The target, a cupin domain protein from Paenibacillaceae: MPRFDEWHASGPGIERKIFPPGETIMSMMAKLRAGAVGAAHSHPHEQLTFVVSGRLRLEMNGALSVAEAGEQFVIPGGAVHEVTALADTVVVETFTPLRADLLATIADDE

The starting binder, an antibody Fv: VH: QVQLVQSGAEVKKPGASVKVSCKAFGYTFTDHTMHWVRQAPGQGLEWVGWIIPDAGLTNYAQKFQGRVTMTRDTSISTAYMELSRLRSDDTAVYYCARLIGSINAFDIWGQGTMVTVSS VL: DIQMTQSPSSVSASVGDRVTIACRASESLYKWLNWYQQRPGKAPQLLIYAASNLQSGVPSRFSGSGSGTDFTLTINSLQPEDFATYYCQQAGDVDATFGGGTKLEIK

Structure prediction before any mutation:
């Protein structure tokens, strides 16, 4: 089971590391191998996707856009979005309010 | 309605090259990664590689590195696979297949192109 | 590289039988395993994606199960049209690797 601050597989060619959350906001990192697809989905949470390294393509509202290292996407709550890594890519994803669904995946420590 | 139509069968001599085309119909070609998969007579399926059509980014199976080149022409919704320095064991049916990213699976396949390499 | 082992390589069964085909991966795929059916002389067709989800139009007698490294395709109440070769395919990375195939023959 995943733990905070640890890398674990989250999709084909994708790993993520969920950080302990704040009161209303949380972040995680994701590593995407070139060609990996973060499958199309939506959530009510507003999301920032900051590219630490690599090159990421976003498909949203029928449009394609690309972010490189140092650039960021803003994904409004409810927007269907899909990402494709155009190189080996590392991102930080930030959500508000808290992603209860992601936090529910975290193992309890004994 | 959604379909992939491939170029016709090819007969080649060892040492030659072959270029197979795969034309997409009924969907937005640039939205989906295209994979190539081959099948030697009486054998299983073998992955060759993929191309991301809008970016032109490619990834090839290690076995084919240095011999395969995948390209595309987005203006005619067509992907290409070229295999060089052909050998008799390259005799196979070559398929293109569309990857649907939301399910990460190949939902539509081309009809296949038989490439025969014989002296 | 992810290695895929598929068994059995062939199976002979009668109409109405239940058939089970196994697929094992060399490393965890979580649930990212697909199944394809290939009839003689035809291109493969998607049956099941993400281990257990039936593709649209696939009869409910087909089912998939498993996670991690061990996966199973089951055909309940085999029909004559199910005579085909079945392939598993790892979708756990950015490449794709197929199992060796299972040829299903009707007795």
């Amino acid at each position: 089971m995943p733990r905070f601050d640890e890398w674990h597989a989250s999709g084909p060619g994708i790993e993520r590391k969920i950080f302990p959350p704040g009161e209303t906001i949380m972040s995680m990192m994701a590593k995407l191998r070139a060609g990996a697809v973060g499958a199309a989905h939506s959530h009510p949470h507003e999301q920032l996707t900051f590219v630490v390294s690599g090159r990421l393509r976003l498909e949203m509202n029928g449009a394609l856009s690309v972010a490189e290292a140092g650039e960021q996407f803003v994904i409004p709550g409810g927007a269907v979005h899909e990402v494709t890594a155009l190189a080996d890519t590392v991102v930080v994803e930030t959500f508000t309010p808290l992603r209860a669904d992601l936090l529910a995946t975290i193992a309890d420590d004994e | 309605q959604v379909q992939l139509v491939q170029s016709g069968a090819e007969v080649k001599k060892p040492g030659a090259s072959v270029k197979v085309s795969c034309k997409a119909f009924g969907y937005t070609f640039t939205d989906h990664t295209m994979h190539w998969v081959r099948q030697a007579p009486g054998q299983g399926l073998e992955w060759v590689g993929w191309i991301i059509p809008d970016a032109g980014l490619t990834n090839y199976a290690q076995k084919f590195q240095g011999r395969v080149t995948m390209t595309r022409d987005t203006s005619i919704s067509t992907a290409y696979m070229e295999l060089s320095r052909l050998r008799s064991d390259d005799t196979a049916v070559y398929y293109c297949a569309r990857l649907i990213g939301s399910i990460n699976a190949f939902d539509i396949w081309g009809q296949g192109t038989m490439v025969t390499v014989s002296s | 590289d992810i290695q895929m082992t598929q068994s059995p390589s062939s199976v002979s069964a009668s109409v109405g039988d239940r058939v089970t085909i196994a697929c094992r991966a060399s490393e965890s795929l979580y649930k990212w395993l697909n199944w394809y059916q290939q009839r003689p002389g035809k291109a493969p067709q998607l049956l099941i994606y993400a281990a257990s989800n039936l593709q649209s139009g696939v009869p409910s007698r087909f089912s998939g199960s498993g996670s991690g490294t061990d996966f199973t395709l089951t055909i309940n109440s085999l029909q004559p049209e199910d005579f085909a070769t079945y392939y598993c395919q790892q979708a756990g990375d950015v490449d794709a690797t197929f199992g060796g195939g299972t040829k299903l023959e009707i007795k």

Residues are numbered sequentially along each chain, not by an antibody scheme, and VH and VL mark the binder's heavy and light chains. Every structure and binding effect here was predicted by computer, and none was measured in a lab.

The site spanned several strands and loops of the target. VH I52, A55 and L57 gathered around target L86, while VH W50 and VL V94 covered target R33 to A36. VL W32 and VH N104 met target P12. Salt bridges joined VH D54 to target R57 and VL D93 to target R33, and VH D31 sat near target E59. Each round altered the best design so far, the incumbent.

Round 1 changed D to G at VL position 93, in CDR-L3. For this change, predicted binding was far lower. The aspartate had rested against target R33 and paired with its positive charge. Glycine has no side chain to do either job, and the variant could not be placed on the target with confidence.

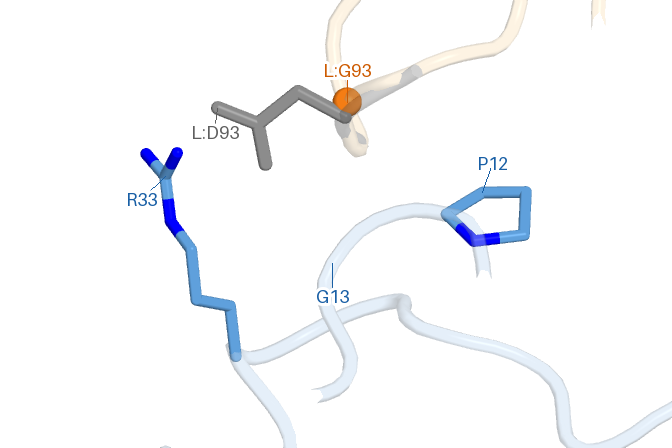
D to G at VL position 93, with the old side chain in gray, the new residue in orange and target P12, G13 and R33 in blue. In every panel, a dashed line is a polar contact in that particular model; the description keeps to bonds found in a majority of the models.

Round 2 tried D to S at VL position 93. It was flagged for a large predicted loss of affinity. Serine can form hydrogen bonds, but it is short and uncharged, and no reliable complex emerged. Polarity alone apparently could not replace the salt bridge to target R33.

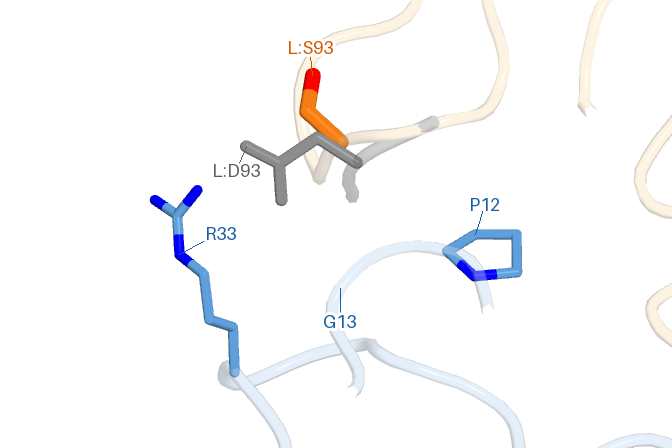
D to S at VL position 93, overlaid on the earlier pose beside target P12, G13 and R33.

Round 3 combined W to Y at VH position 50, in CDR-H2, with D to Y at VL position 93. Against the incumbent, the pair sharply lowered predicted affinity. The tryptophan had lain against target A34 and G35, where tyrosine would offer a smaller ring, and the charge facing target R33 was gone again. The binding geometry was uncertain, and neither change could be blamed separately.

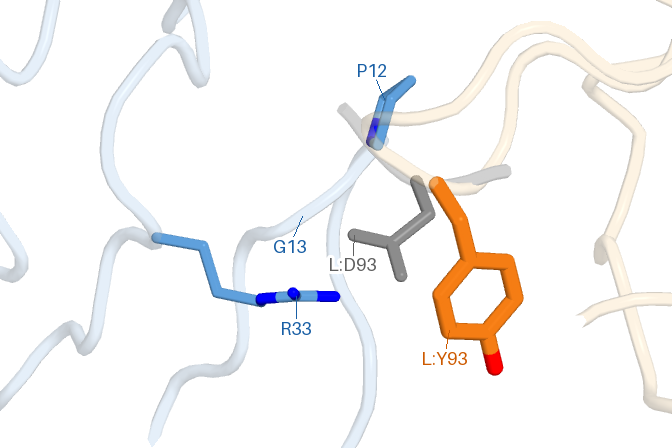
D to Y at VL position 93, overlaid on the earlier pose beside target P12, G13 and R33.

Round 4 changed D to V at VL position 93. For modelled binding, this was highly detrimental. Valine is close to aspartate in size but cannot pair with the charge of target R33, and it yielded no dependable pose. Charge looked like the ingredient these replacements were all missing. The starting design remained the incumbent.

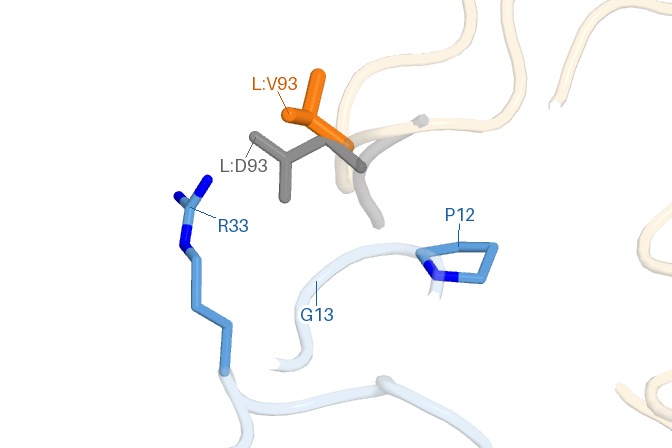
D to V at VL position 93, overlaid on the earlier pose beside target P12, G13 and R33.

Round 5 changed D to Y at VH position 31, in CDR-H1. With it, predicted binding came out far stronger. The aspartate had held a negative charge close to another, on target E59. Tyrosine instead packed against target E59 and L64 and hydrogen-bonded to the backbone of target G62 and A63. VH D54 also gained contact with target L64. The change probably both relieved repulsion and added a well-fitting surface, and it was carried forward.

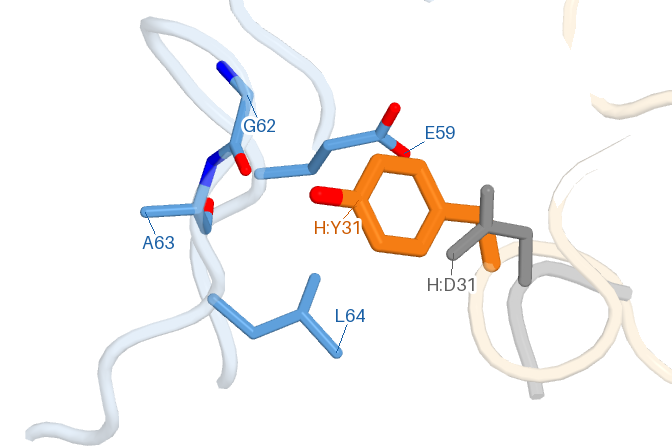
D to Y at VH position 31, with target E59, G62, A63 and L64.

Round 6 paired Y to S at VH position 31 with G to M at VL position 92, in CDR-L3. For this pair, computed binding was far lower. Serine removed the ring lying against target E59 and L64, while methionine put a long side chain where glycine had only grazed target P12 and G13. Without a trustworthy structure, this round alone could not apportion the damage.

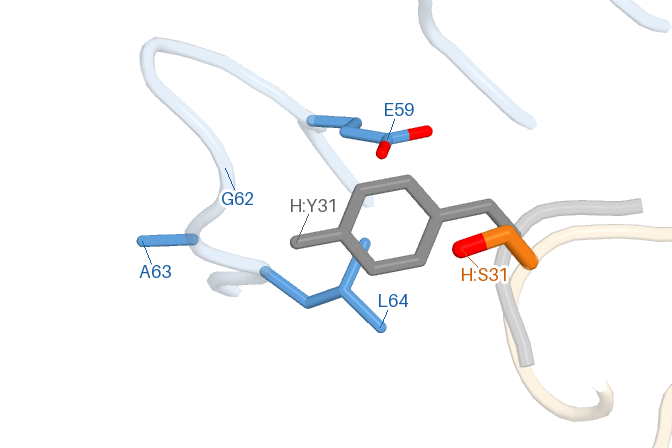
Y to S at VH position 31, with target E59, G62, A63 and L64.

Round 7 made the Y to S change at VH position 31 by itself. The prediction flagged a loss of affinity. Serine only brushed target R57, E59 and L64, giving up the tyrosine's packing and hydrogen bonds, and VH D54 lost its contact with target L64. A new hydrogen bond from the VH T30 backbone to target R57 evidently did not compensate. The drop was milder than in round 6, suggesting that VL M92 had done harm of its own there.

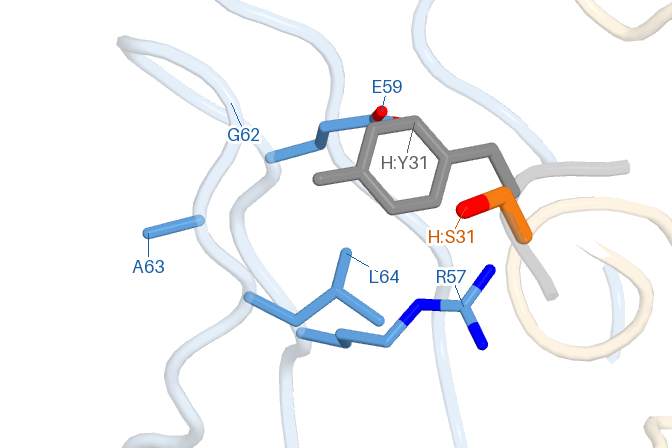
Y to S at VH position 31, with target R57, E59, G62, A63 and L64.

Round 8 changed L to I at VH position 57, in CDR-H2, and S to G at VH position 102, in CDR-H3. With the incumbent as the baseline, the pair raised predicted affinity. The leucine had packed against target L86, whereas isoleucine only skimmed target R55 and L86. Glycine, like the serine before it, hardly reached target A39 and E82. The VH T30 backbone gained a hydrogen bond to target R57, but that had also appeared in round 7, so the contacts offered no clear explanation. Both changes were kept.

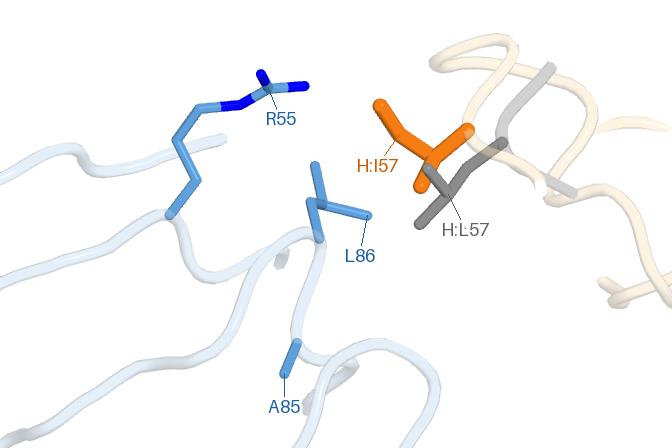
L to I at VH position 57, with target R55, A85 and L86.

Round 9 combined D to G at VH position 54, in CDR-H2, with V to L at VL position 94, in CDR-L3. For predicted binding, the combination was severely detrimental. Glycine gave up the salt bridge to target R57 and the packing against target R57 and L64. The larger leucine may also have fitted poorly where valine had nestled against target R33, G35 and A36. No convincing pose was found, and either change could have been responsible.

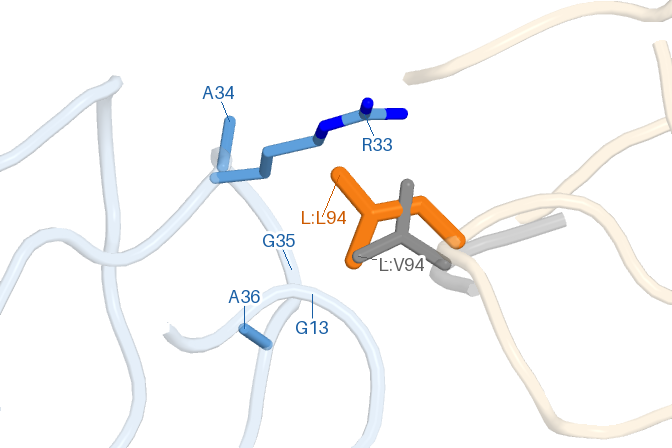
V to L at VL position 94, overlaid on the earlier pose beside target G13, R33, A34, G35 and A36.

Round 10 changed G to M at VH position 102 and D to M at VL position 93. With these, modelled binding came out far weaker than the incumbent's. One methionine added bulk near target A39 and E82, and the other removed the charge partner of target R33. The complex could not be modelled reliably. Earlier rounds suggested that losing the aspartate was enough, so the effect of VH M102 stayed unknown.

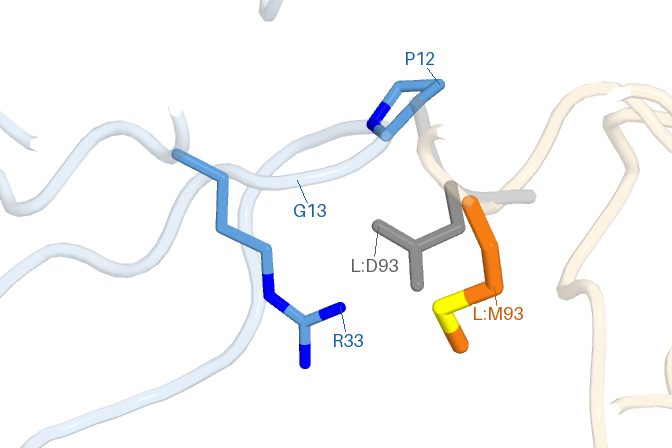
D to M at VL position 93, overlaid on the earlier pose beside target P12, G13 and R33.

Round 11 changed G back to S at VH position 102. For this reversal, predicted binding was lower. Both residues made only glancing contact with target A39 and E82, so the contacts did not explain it. Glycine may have allowed a backbone shape that suited the loop. Because VH I57 stayed in place, the round showed that the glycine contributed in its own right, while leaving the isoleucine's value open.

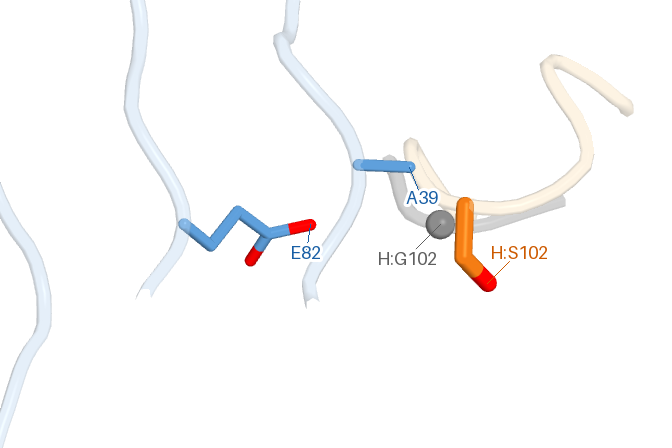
G to S at VH position 102, with target A39 and E82.

Round 12 changed W to Y at VL position 32, in CDR-L1. It was flagged as making little difference to predicted affinity. In the incumbent, tryptophan lay against target P12, and tyrosine covered both target G11 and P12. Aromatic faces pack well against proline, and either ring seemed adequate. The incumbent kept its tryptophan.

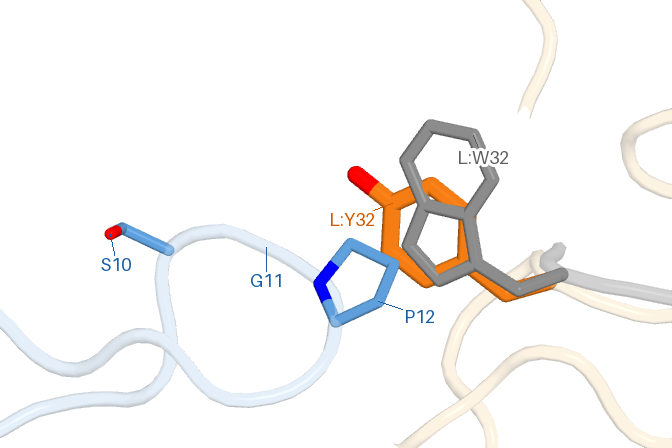
W to Y at VL position 32, with target S10, G11 and P12.

Round 13 paired G to L at VH position 102 with A to V at VL position 91, in CDR-L3. Relative to the incumbent, the pair greatly lowered computed affinity. The glycine had sat at the fringe of target A39 and E82, and the alanine had just reached target P12. Bigger branched side chains may have crowded the interface or distorted the loops, but there was no dependable structure to check and no way to separate the changes.

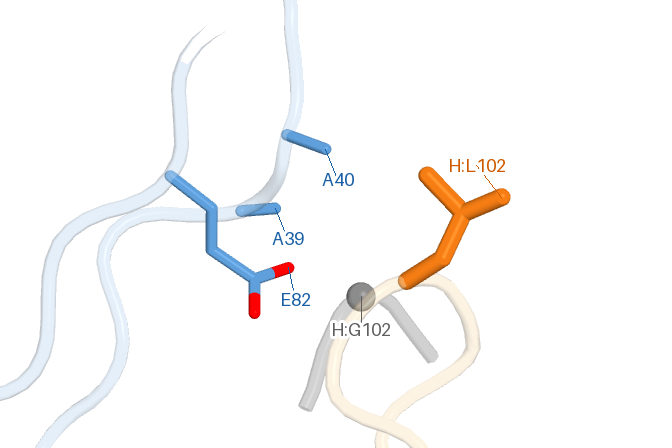
G to L at VH position 102, overlaid on the earlier pose beside target A39, A40 and E82.

Round 14 changed T to Q at VH position 33, in CDR-H1. For predicted binding, this was beneficial. Threonine had made no consistent contact with the target, whereas glutamine hydrogen-bonded to the backbone of target G35. Its longer side chain probably carried a polar group across a gap that threonine could not span. This variant became the incumbent.

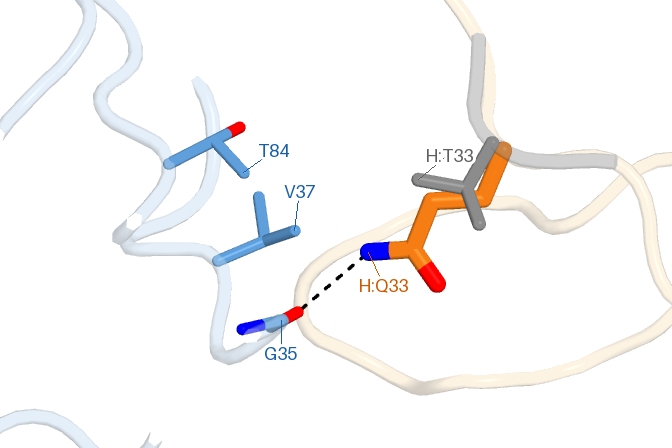
T to Q at VH position 33, with target G35, V37 and T84.

Round 15 changed I to Y at VH position 52, in CDR-H2. With it, predicted binding came out far weaker. Isoleucine had made a hydrophobic contact with target L86, and the tyrosine variant settled into no clear pose. A long, rigid ring with a polar tip was probably a poor fit for that space.

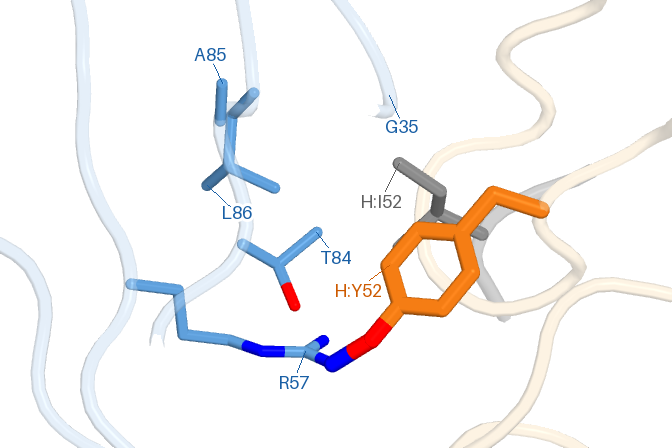
I to Y at VH position 52, with target G35, R57, T84, A85 and L86.

The best design overall was the one from round 14: VH: QVQLVQSGAEVKKPGASVKVSCKAFGYTFTYHQMHWVRQAPGQGLEWVGWIIPDAGITNYAQKFQGRVTMTRDTSISTAYMELSRLRSDDTAVYYCARLIGGINAFDIWGQGTMVTVSS VL: DIQMTQSPSSVSASVGDRVTIACRASESLYKWLNWYQQRPGKAPQLLIYAASNLQSGVPSRFSGSGSGTDFTLTINSLQPEDFATYYCQQAGDVDATFGGGTKLEIK

It carried four changes, all in VH: D to Y at position 31, T to Q at position 33, L to I at position 57 and S to G at position 102. Its interface was modelled with confidence, and its predicted binding was far better than the starting design's.

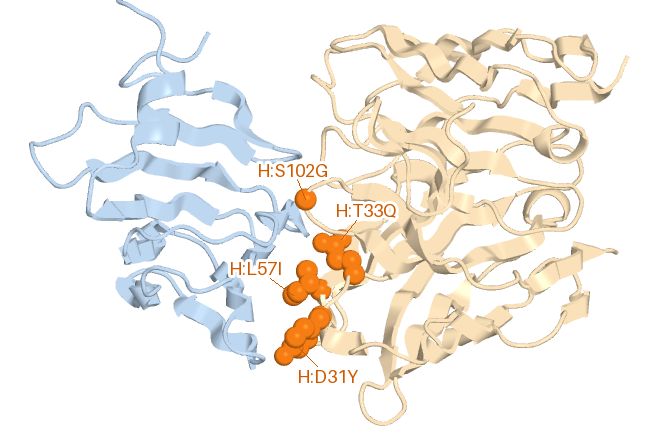
The whole final complex, with the target in pale blue, the binder in pale orange and the side chains that differ from the start as orange spheres.

Taken together, the predictions favored acidic partners for target R33 and R57. The case was strongest for VL D93, where glycine, serine and valine each fared far worse. VH D54 made a similar salt bridge, though it was only replaced alongside another change. Near target E59, the preferred residue was VH Y31, with a ring for packing and a hydroxyl for hydrogen bonding. VH Q33 supplied the polar reach to meet the backbone of target G35.

Elsewhere, the favored design kept compact hydrophobic residues, VH I52 and A55, on target L86, and VH W50 and VL V94 over target R33 to A36. Tryptophan or tyrosine served at VL position 32 against target P12, and glycine did best at VH position 102. The predictions argued against losing the charge at VL position 93, putting aspartate or serine at VH position 31, or placing tyrosine at VH position 52. More tentatively, since the evidence came from paired changes, they discouraged extra bulk at VL positions 91, 92 and 94 and VH position 102.